The target was a probable thioesterase protein.

Target sequence: MSVDDRPLASFRVSMRDIDIYGHVHNSVYLDYCEDAVVEFLRHREILGHFRHTTSGVAYHVKKAEITFHNPIDVDDVVEAKVAVEKIGRTSLAFTIELFRRRDGAHCATAGLVWVCVALSDSRPTPIPEATRAALSQG

Starting minibinder: GVLLELPDGSKYNPEKLTEEDYEEIESKPDLGIVIIRQKKSNPIEDFSGGDLEYEDENGYLVYVFLVKSLRVN

The two are predicted to dock like this:
């Protein structure tokens, strides 16, 4: 799988997103990445696979990583591109690239790893075959 | 390599987590791992307070945090 060239989501940085030094909070970047993955799944019409009420499983974010390249400032618009990096037995890895719209600068490279868990005990469980098939259709 | 120690004493290389590592970590305390990287030569923000802090072989400053795992629902 490769990163789609089209932006899947865009976000405007607000004053509430910045710390006392004028920088975007670390957790806000993770929020952008999570929202971008959700929009990616929605755009592919497979988001229902990741809702516990319809899929019978849940997903936990087990690892997030972000490599910063260029800063993002208040009132910037952030564009995100998402790809499925790896579909493991119980784990699912996404890559997210963040760009600053005003000049197209590549601001961050991020990764998220989700672990599929059983609703009964939150223990790791194999990603359902229907979900695996849906993720591979891209 | 650098090792991240979880509260129960188990240790992991945060840059080389395997499928089995993710399964084992998920079966333990409700913890997640956040890794932040920036070039030492071009620091974007002032990060501190990580459970691990080091410089990697490519000149990145690396900060690793143990956080509460988030649910996707």
């Amino acid at each position: 799988m490769s990163v789609d060239d089209r932006p899947l989501a865009s976000f405007r940085v607000s004053m509430r997103d910045i710390d006392i030094y004028g920088h975007v909070h670390n957790s806000v970047y993770l929020d952008y990445c999570e929202d971008a993955v959700v929009e990616f799944l929605r755009h592919r019409e497979i988001l229902g696979h990741f809702r516990h009420t319809t899929s019978g499983v849940a997903y936990h974010v087990k690892k997030a990583e972000i490599t910063f390249h260029n800063p993002i400032d208040v009132d910037d618009v952030v564009e995100a591109k998402v790809a499925v990096e790896k579909i493991g037995r119980t784990s699912l890895a996404f890559t997210i690239e963040l760009f600053r719209r005003r000049d197209g600068a590549h601001c961050a490279t991020a990764g998220l790893v989700w672990v599929c868990v059983a609703l009964s005990d939150s223990r790791p469980t194999p990603i359902p075959e229907a979900t695996r098939a849906a993720l591979s259709q891209g | 390599g650098v090792l991240l120690e979880l509260p129960d004493g188990s240790k992991y290389n945060p840059e080389k987590l395997t499928e089995e590592d993710y399964e084992e970590i998920e079966s333990k305390p409700d913890l997640g791992i956040v890794i932040i990287r920036q070039k030492k030569s071009n620091p974007i923000e002032d990060f501190s307070g990580g459970d691990l802090e080091y410089e990697d072989e490519n000149g990145y400053l690396v900060y690793v945090f143990l956080v509460k795992s988030l649910r996707v629902n």

All structures and binding effects here were predicted from computer models rather than measured.

The first candidate made two edits to the starting binder, V34L and V72Y. Val34 rested on target Leu30, while Val72 paired backbones with target Tyr59 and lay against Tyr59 and Trp114. Predicted binding fell sharply. The variant could not be placed reliably on the target, so its contacts were unknown, but one or both larger side chains may have lacked room.

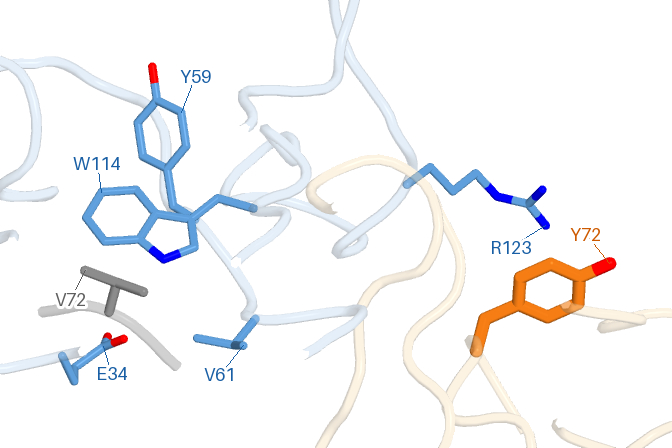
V72Y overlaid on the parent's pose near target Tyr59 and Trp114, with the old side chain gray, the new one orange and target residues blue. In every panel, a dashed line is a polar contact in that particular model; the text counts only contacts that most of the models share.

Again from the starting design, L17Q and L31K replaced a loop leucine that grazed target Lys63 and a strand leucine whose backbone hydrogen-bonded to target Lys62. The pair was expected to hurt badly. Both contacts survived, and binder Glu23 merely lost its packing against target Thr90, so the contacts did not explain so large a drop.

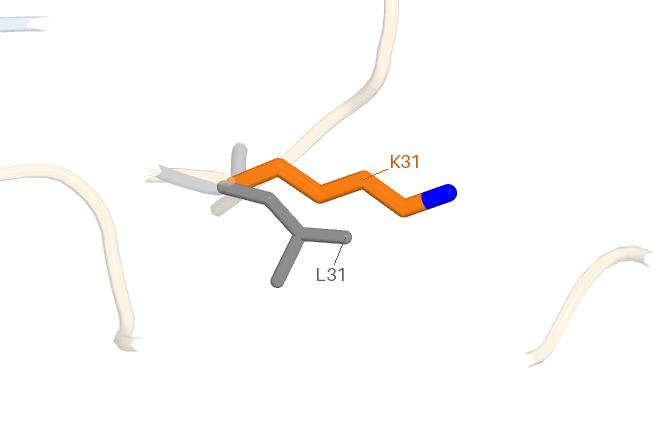
L31K, with no target residue near enough to draw.

I33V and I36T altered the binder strand running alongside the target's sheet. Ile33 made backbone hydrogen bonds with target Lys62 and Ala64, and Ile36 touched target Asn26 and Phe68. Predicted binding was reduced. The backbone pairing held, but Thr36 reached only Phe68 and binder Val34 left target Leu30, suggesting that the smaller side chains packed less well.

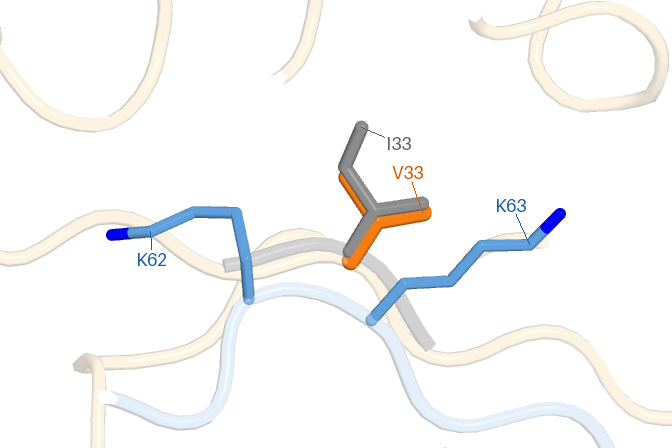
I33V beside target Lys62 and Lys63.

Next came Y22D, R37F and L70V. Helix residue Tyr22 lay on target Lys62, Lys63 and Val113, Arg37 formed a salt bridge with target Glu65, and Leu70 sat against target Val61. Together they lowered predicted binding. Val70 kept its contacts, but Asp22 only brushed Lys63 and Phe37 gave up the salt bridge; either loss could have mattered.

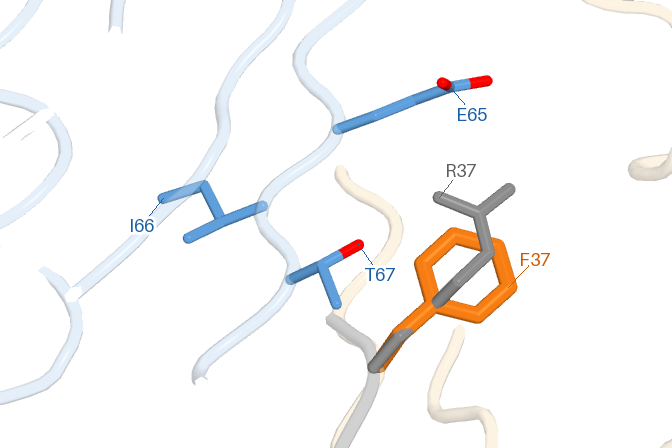
R37F near target Glu65, Ile66 and Thr67.

G32A, N42K and R71V changed a strand glycine that skimmed target Lys62, a loop asparagine that skimmed target His69, and a tail arginine lying on target His60. Predicted binding improved, and this candidate became the parent. Ala32 packed against Lys62, Lys42 hydrogen-bonded to target Asn70 and the His69 backbone, and Val71 still covered His60. Adding contacts while keeping the old ones probably helped, though no single edit could be credited.

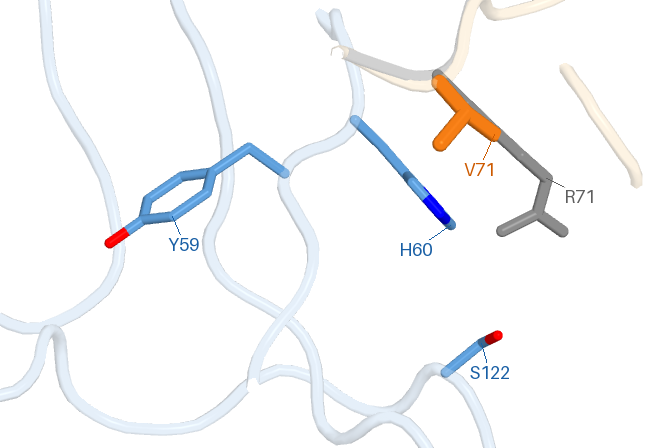
R71V beside target Tyr59, His60 and Ser122.

On that parent, E26L was paired with Q38A. Helix residue Glu26 hydrogen-bonded to target His60, formed a salt bridge with Lys62 and touched Val117 and Pro124, whereas Gln38 hardly met target Phe68. These edits were expected to hurt. Leu26 retained much of the packing but neither polar bond, suggesting that this site favored a carboxylate as well as bulk.

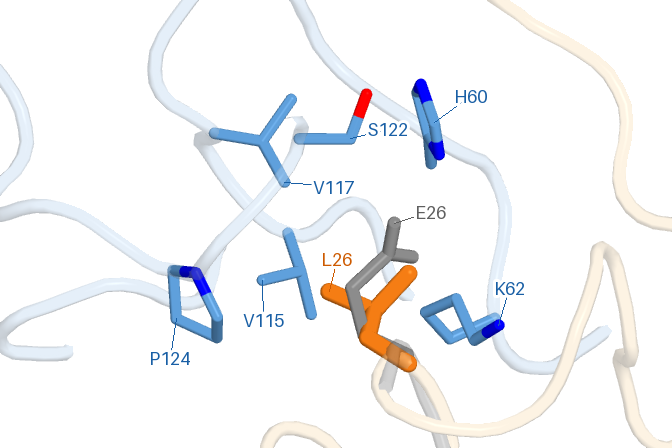
E26L among target His60, Lys62, Val115 and Pro124.

Another candidate combined L17F, E19Y and I33W. Leu17 grazed target Lys63, Ile33 paired with the target strand, and Glu19 hydrogen-bonded to the backbone of target Arg89, Thr90 and Ser91. Predicted binding dropped steeply. Phe17 packed against Lys63 and Trp33 stayed paired, but Tyr19 shifted to target Lys86, Ala93 and Val113. A carboxylate suits a loop's exposed backbone NH groups, so losing it was one plausible cause.

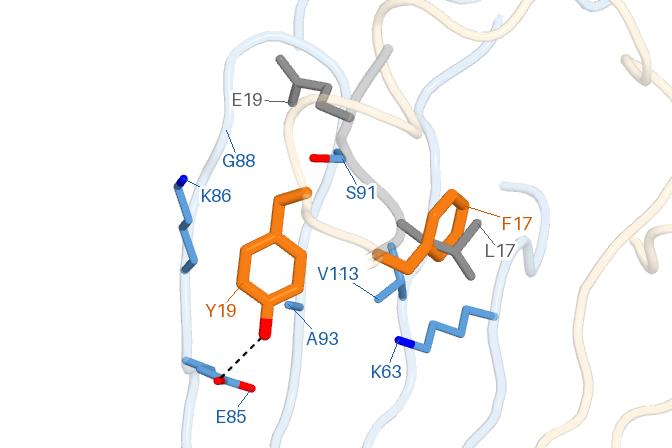
E19Y and L17F near target Lys63, Lys86, Ser91 and Val113.

Y22D, E26G and I35K replaced the tyrosine on target Lys62, Lys63 and Val113, the glutamate bonded to target His60 and Lys62, and an isoleucine against target Glu65. The result was weaker predicted binding. Asp22 gained salt bridges to target Lys63 and Lys86, and Lys35 gained one to Glu65. These apparently could not offset removing the aromatic ring and the Glu26 side chain; glycine may also have loosened the helix.

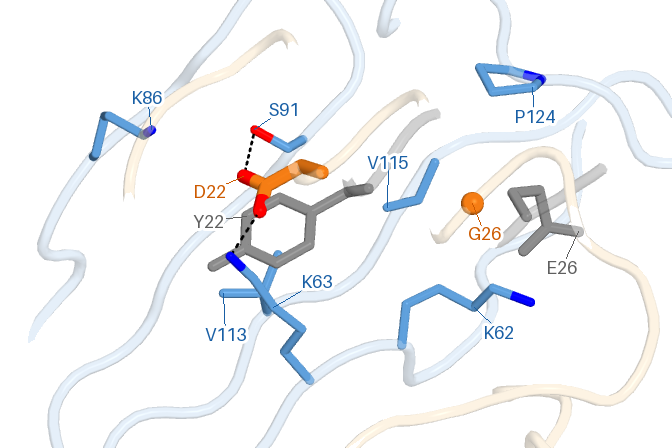
Y22D and E26G near target Lys62, Lys63, Lys86 and Pro124.

E19D shortened the glutamate holding the target's Arg89 to Ser91 backbone, while L70F enlarged the leucine on target Val61. Predicted binding declined. Phe70 made the same contacts as before. Asp19 bonded to target Lys86 and Ser91 but released the loop backbone, so reach seemed to matter as well as charge.

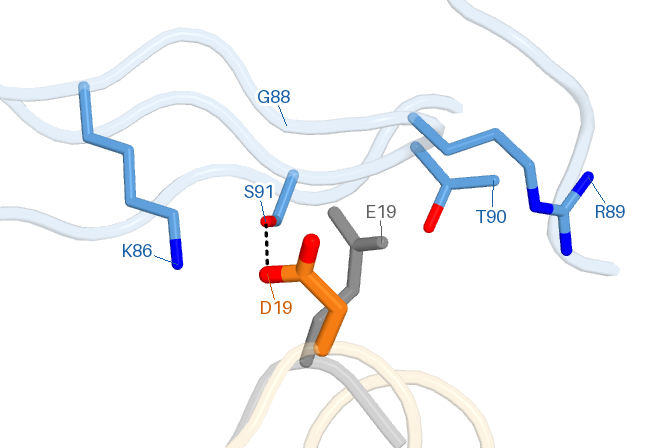
E19D beside target Lys86, Arg89, Thr90 and Ser91.

I36S and V71N put polar groups where Ile36 touched target Asn26 and Phe68 and Val71 touched target His60. Predicted binding was essentially unchanged, and the parent was kept. Ser36 hydrogen-bonded to Asn26 and Asn71 to His60, perhaps balancing the lost packing against Phe68.

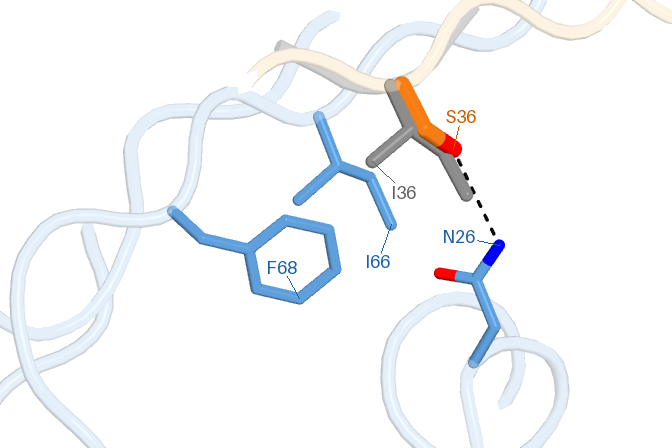
I36S near target Asn26, Ile66 and Phe68.

L31D came with Q38A. Leu31 held target Lys62 through its backbone, and Gln38 lightly touched target Phe68. The combination was expected to hurt. Asp31 added a salt bridge to Lys62, but binder Glu19, Tyr22 and Ile44 lost some contact elsewhere. An exposed charge pair may have been too little compensation.

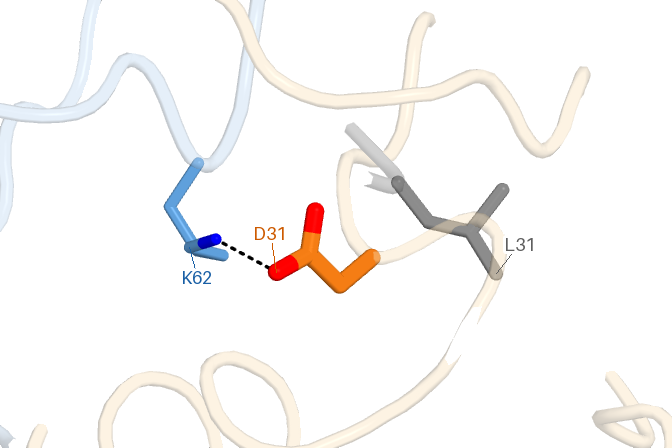
L31D beside target Lys62.

I25L and I36F changed a helix residue just touching target Lys62 and the strand residue on target Asn26 and Phe68. They were expected to help, and both were carried into a new parent. Leu25 remained peripheral, while Phe36 kept both partners and also reached target Ile66. The ring probably filled this largely nonpolar patch better, although it was never tested alone.

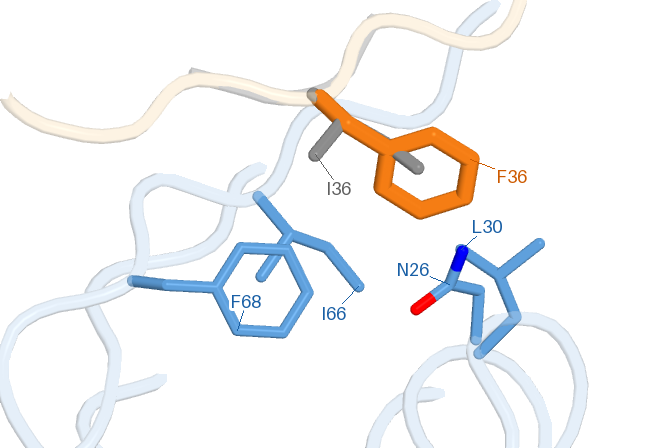
I36F among target Asn26, Leu30, Ile66 and Phe68.

E26D, K42N and E45I followed. Glu26 spanned target His60, Lys62, Val115, Val117 and Pro124; Lys42 bonded to target His69 and Asn70; and Glu45 bonded to target Tyr29 and touched Phe68. Predicted binding was reduced. Asp26 kept the polar bonds but missed the valines and proline, while Asn42 and Ile45 lost their hydrogen bonds. Any of these losses might have contributed.

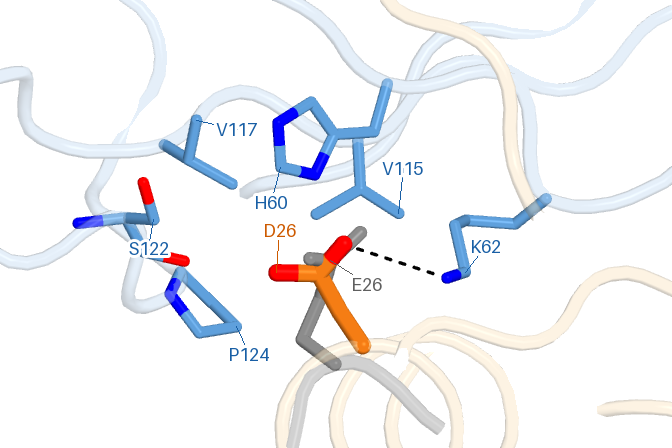
E26D near target His60, Lys62, Val115, Val117 and Pro124.

I35N, R37A and I44N replaced two strand residues contacting target Glu65 and a loop isoleucine lying along target Phe68 to Pro71. A large fall in predicted binding followed. The strand stayed paired, but the Glu65 salt bridge vanished and Asn44 touched only Phe68. Backbone pairing evidently needed support from the surrounding side chains.

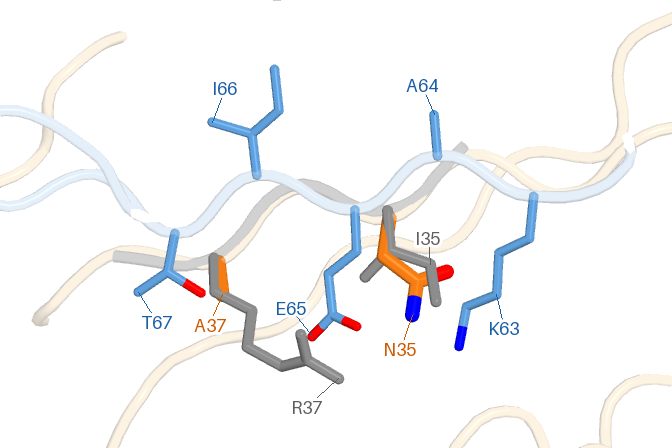
R37A and I35N along target Lys63 to Thr67.

E26F, L31I and E45V changed the glutamate bonded to target His60 and Lys62, the leucine whose backbone met that lysine, and the glutamate on target Tyr29 and Phe68. This set was expected to hurt. Ile31 kept its backbone bond, but Phe26 offered only packing and Val45 left Tyr29, which pointed to the lost polar interactions as a likely cause.

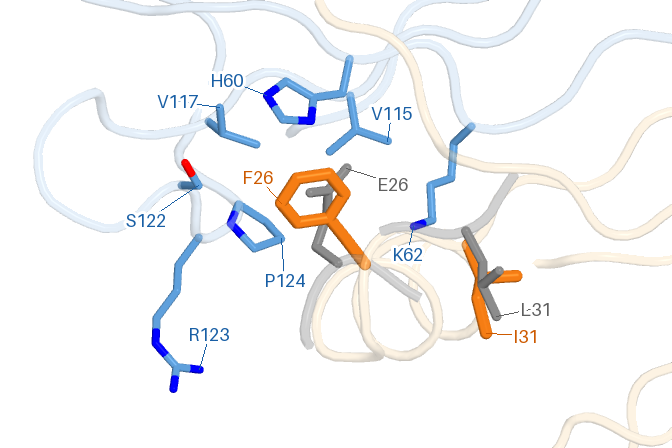
E26F and L31I near target His60, Lys62, Val117 and Pro124.

I33Q and V34E introduced polar side chains where Ile33 paired with target Lys62 and Ala64 and Val34 rested on target Leu30. Predicted binding was greatly reduced. No dependable bound arrangement emerged, so any explanation was tentative: a charge beside Leu30 could be costly, as could removing two strand-favoring, beta-branched residues.

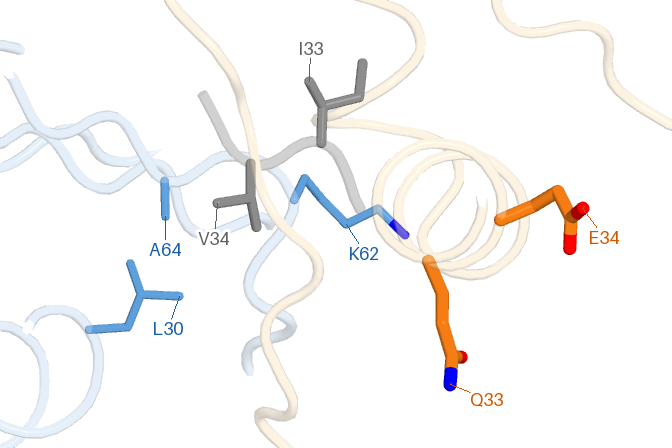
I33Q and V34E overlaid on the parent's pose near target Leu30, Lys62 and Ala64.

E26F was also combined with S27A. Glu26 bonded to target His60 and Lys62, whereas Ser27 had no lasting target contact. Predicted binding went down. Phe26 packed against both residues without the hydrogen bond or salt bridge, and Ala27 stayed off the interface, making the glutamate's loss the likelier cause.

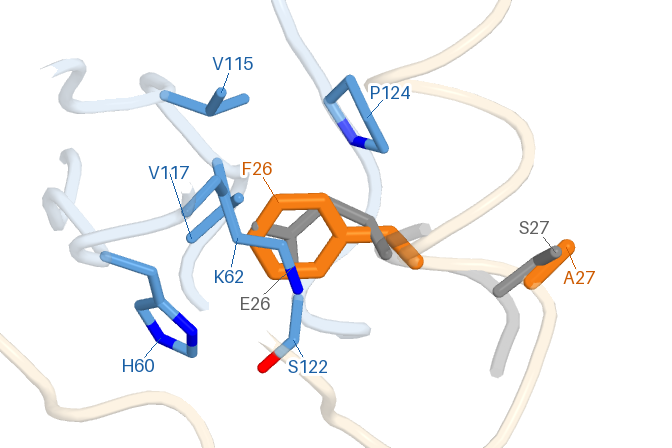
E26F among target His60, Lys62, Val117 and Pro124, in the candidate also carrying S27A.

The best design overall carried I25L, G32A, I36F, N42K and R71V. Its interface was modelled with confidence, and its predicted binding was far better than that of the starting design.

Final sequence: GVLLELPDGSKYNPEKLTEEDYEELESKPDLAIVIFRQKKSKPIEDFSGGDLEYEDENGYLVYVFLVKSLVVN

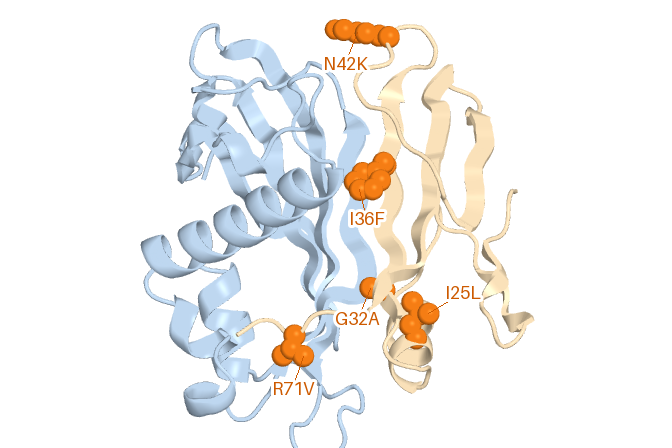
The final complex, with the target pale blue, the binder pale orange and side chains differing from the start as orange spheres.

For this target, the predictions favored a binder strand at positions 33 to 37 paired with target Lys62 to Phe68, plus a tail paired with target Tyr59 and Val61. The preferred strand had beta-branched Ile33 and Val34, an aromatic ring at 36 against target Ile66 and Phe68, and Arg37 opposite target Glu65. In the helix, they favored Tyr22 for packing and full-length glutamates at 19 and 26, the first for the target loop around Thr90 and the second for target His60, Lys62 and their nonpolar neighbors. Ala32, Lys42, hydrophobic Ile44 and Glu45 extended the interface.

Because edits always came in groups, these preferences were inferences. The predictions argued against shortening or replacing Glu19 or Glu26, putting aspartate at 22, replacing Leu31, enlarging Val34 and Val72 together, or giving up established packing for a new salt bridge.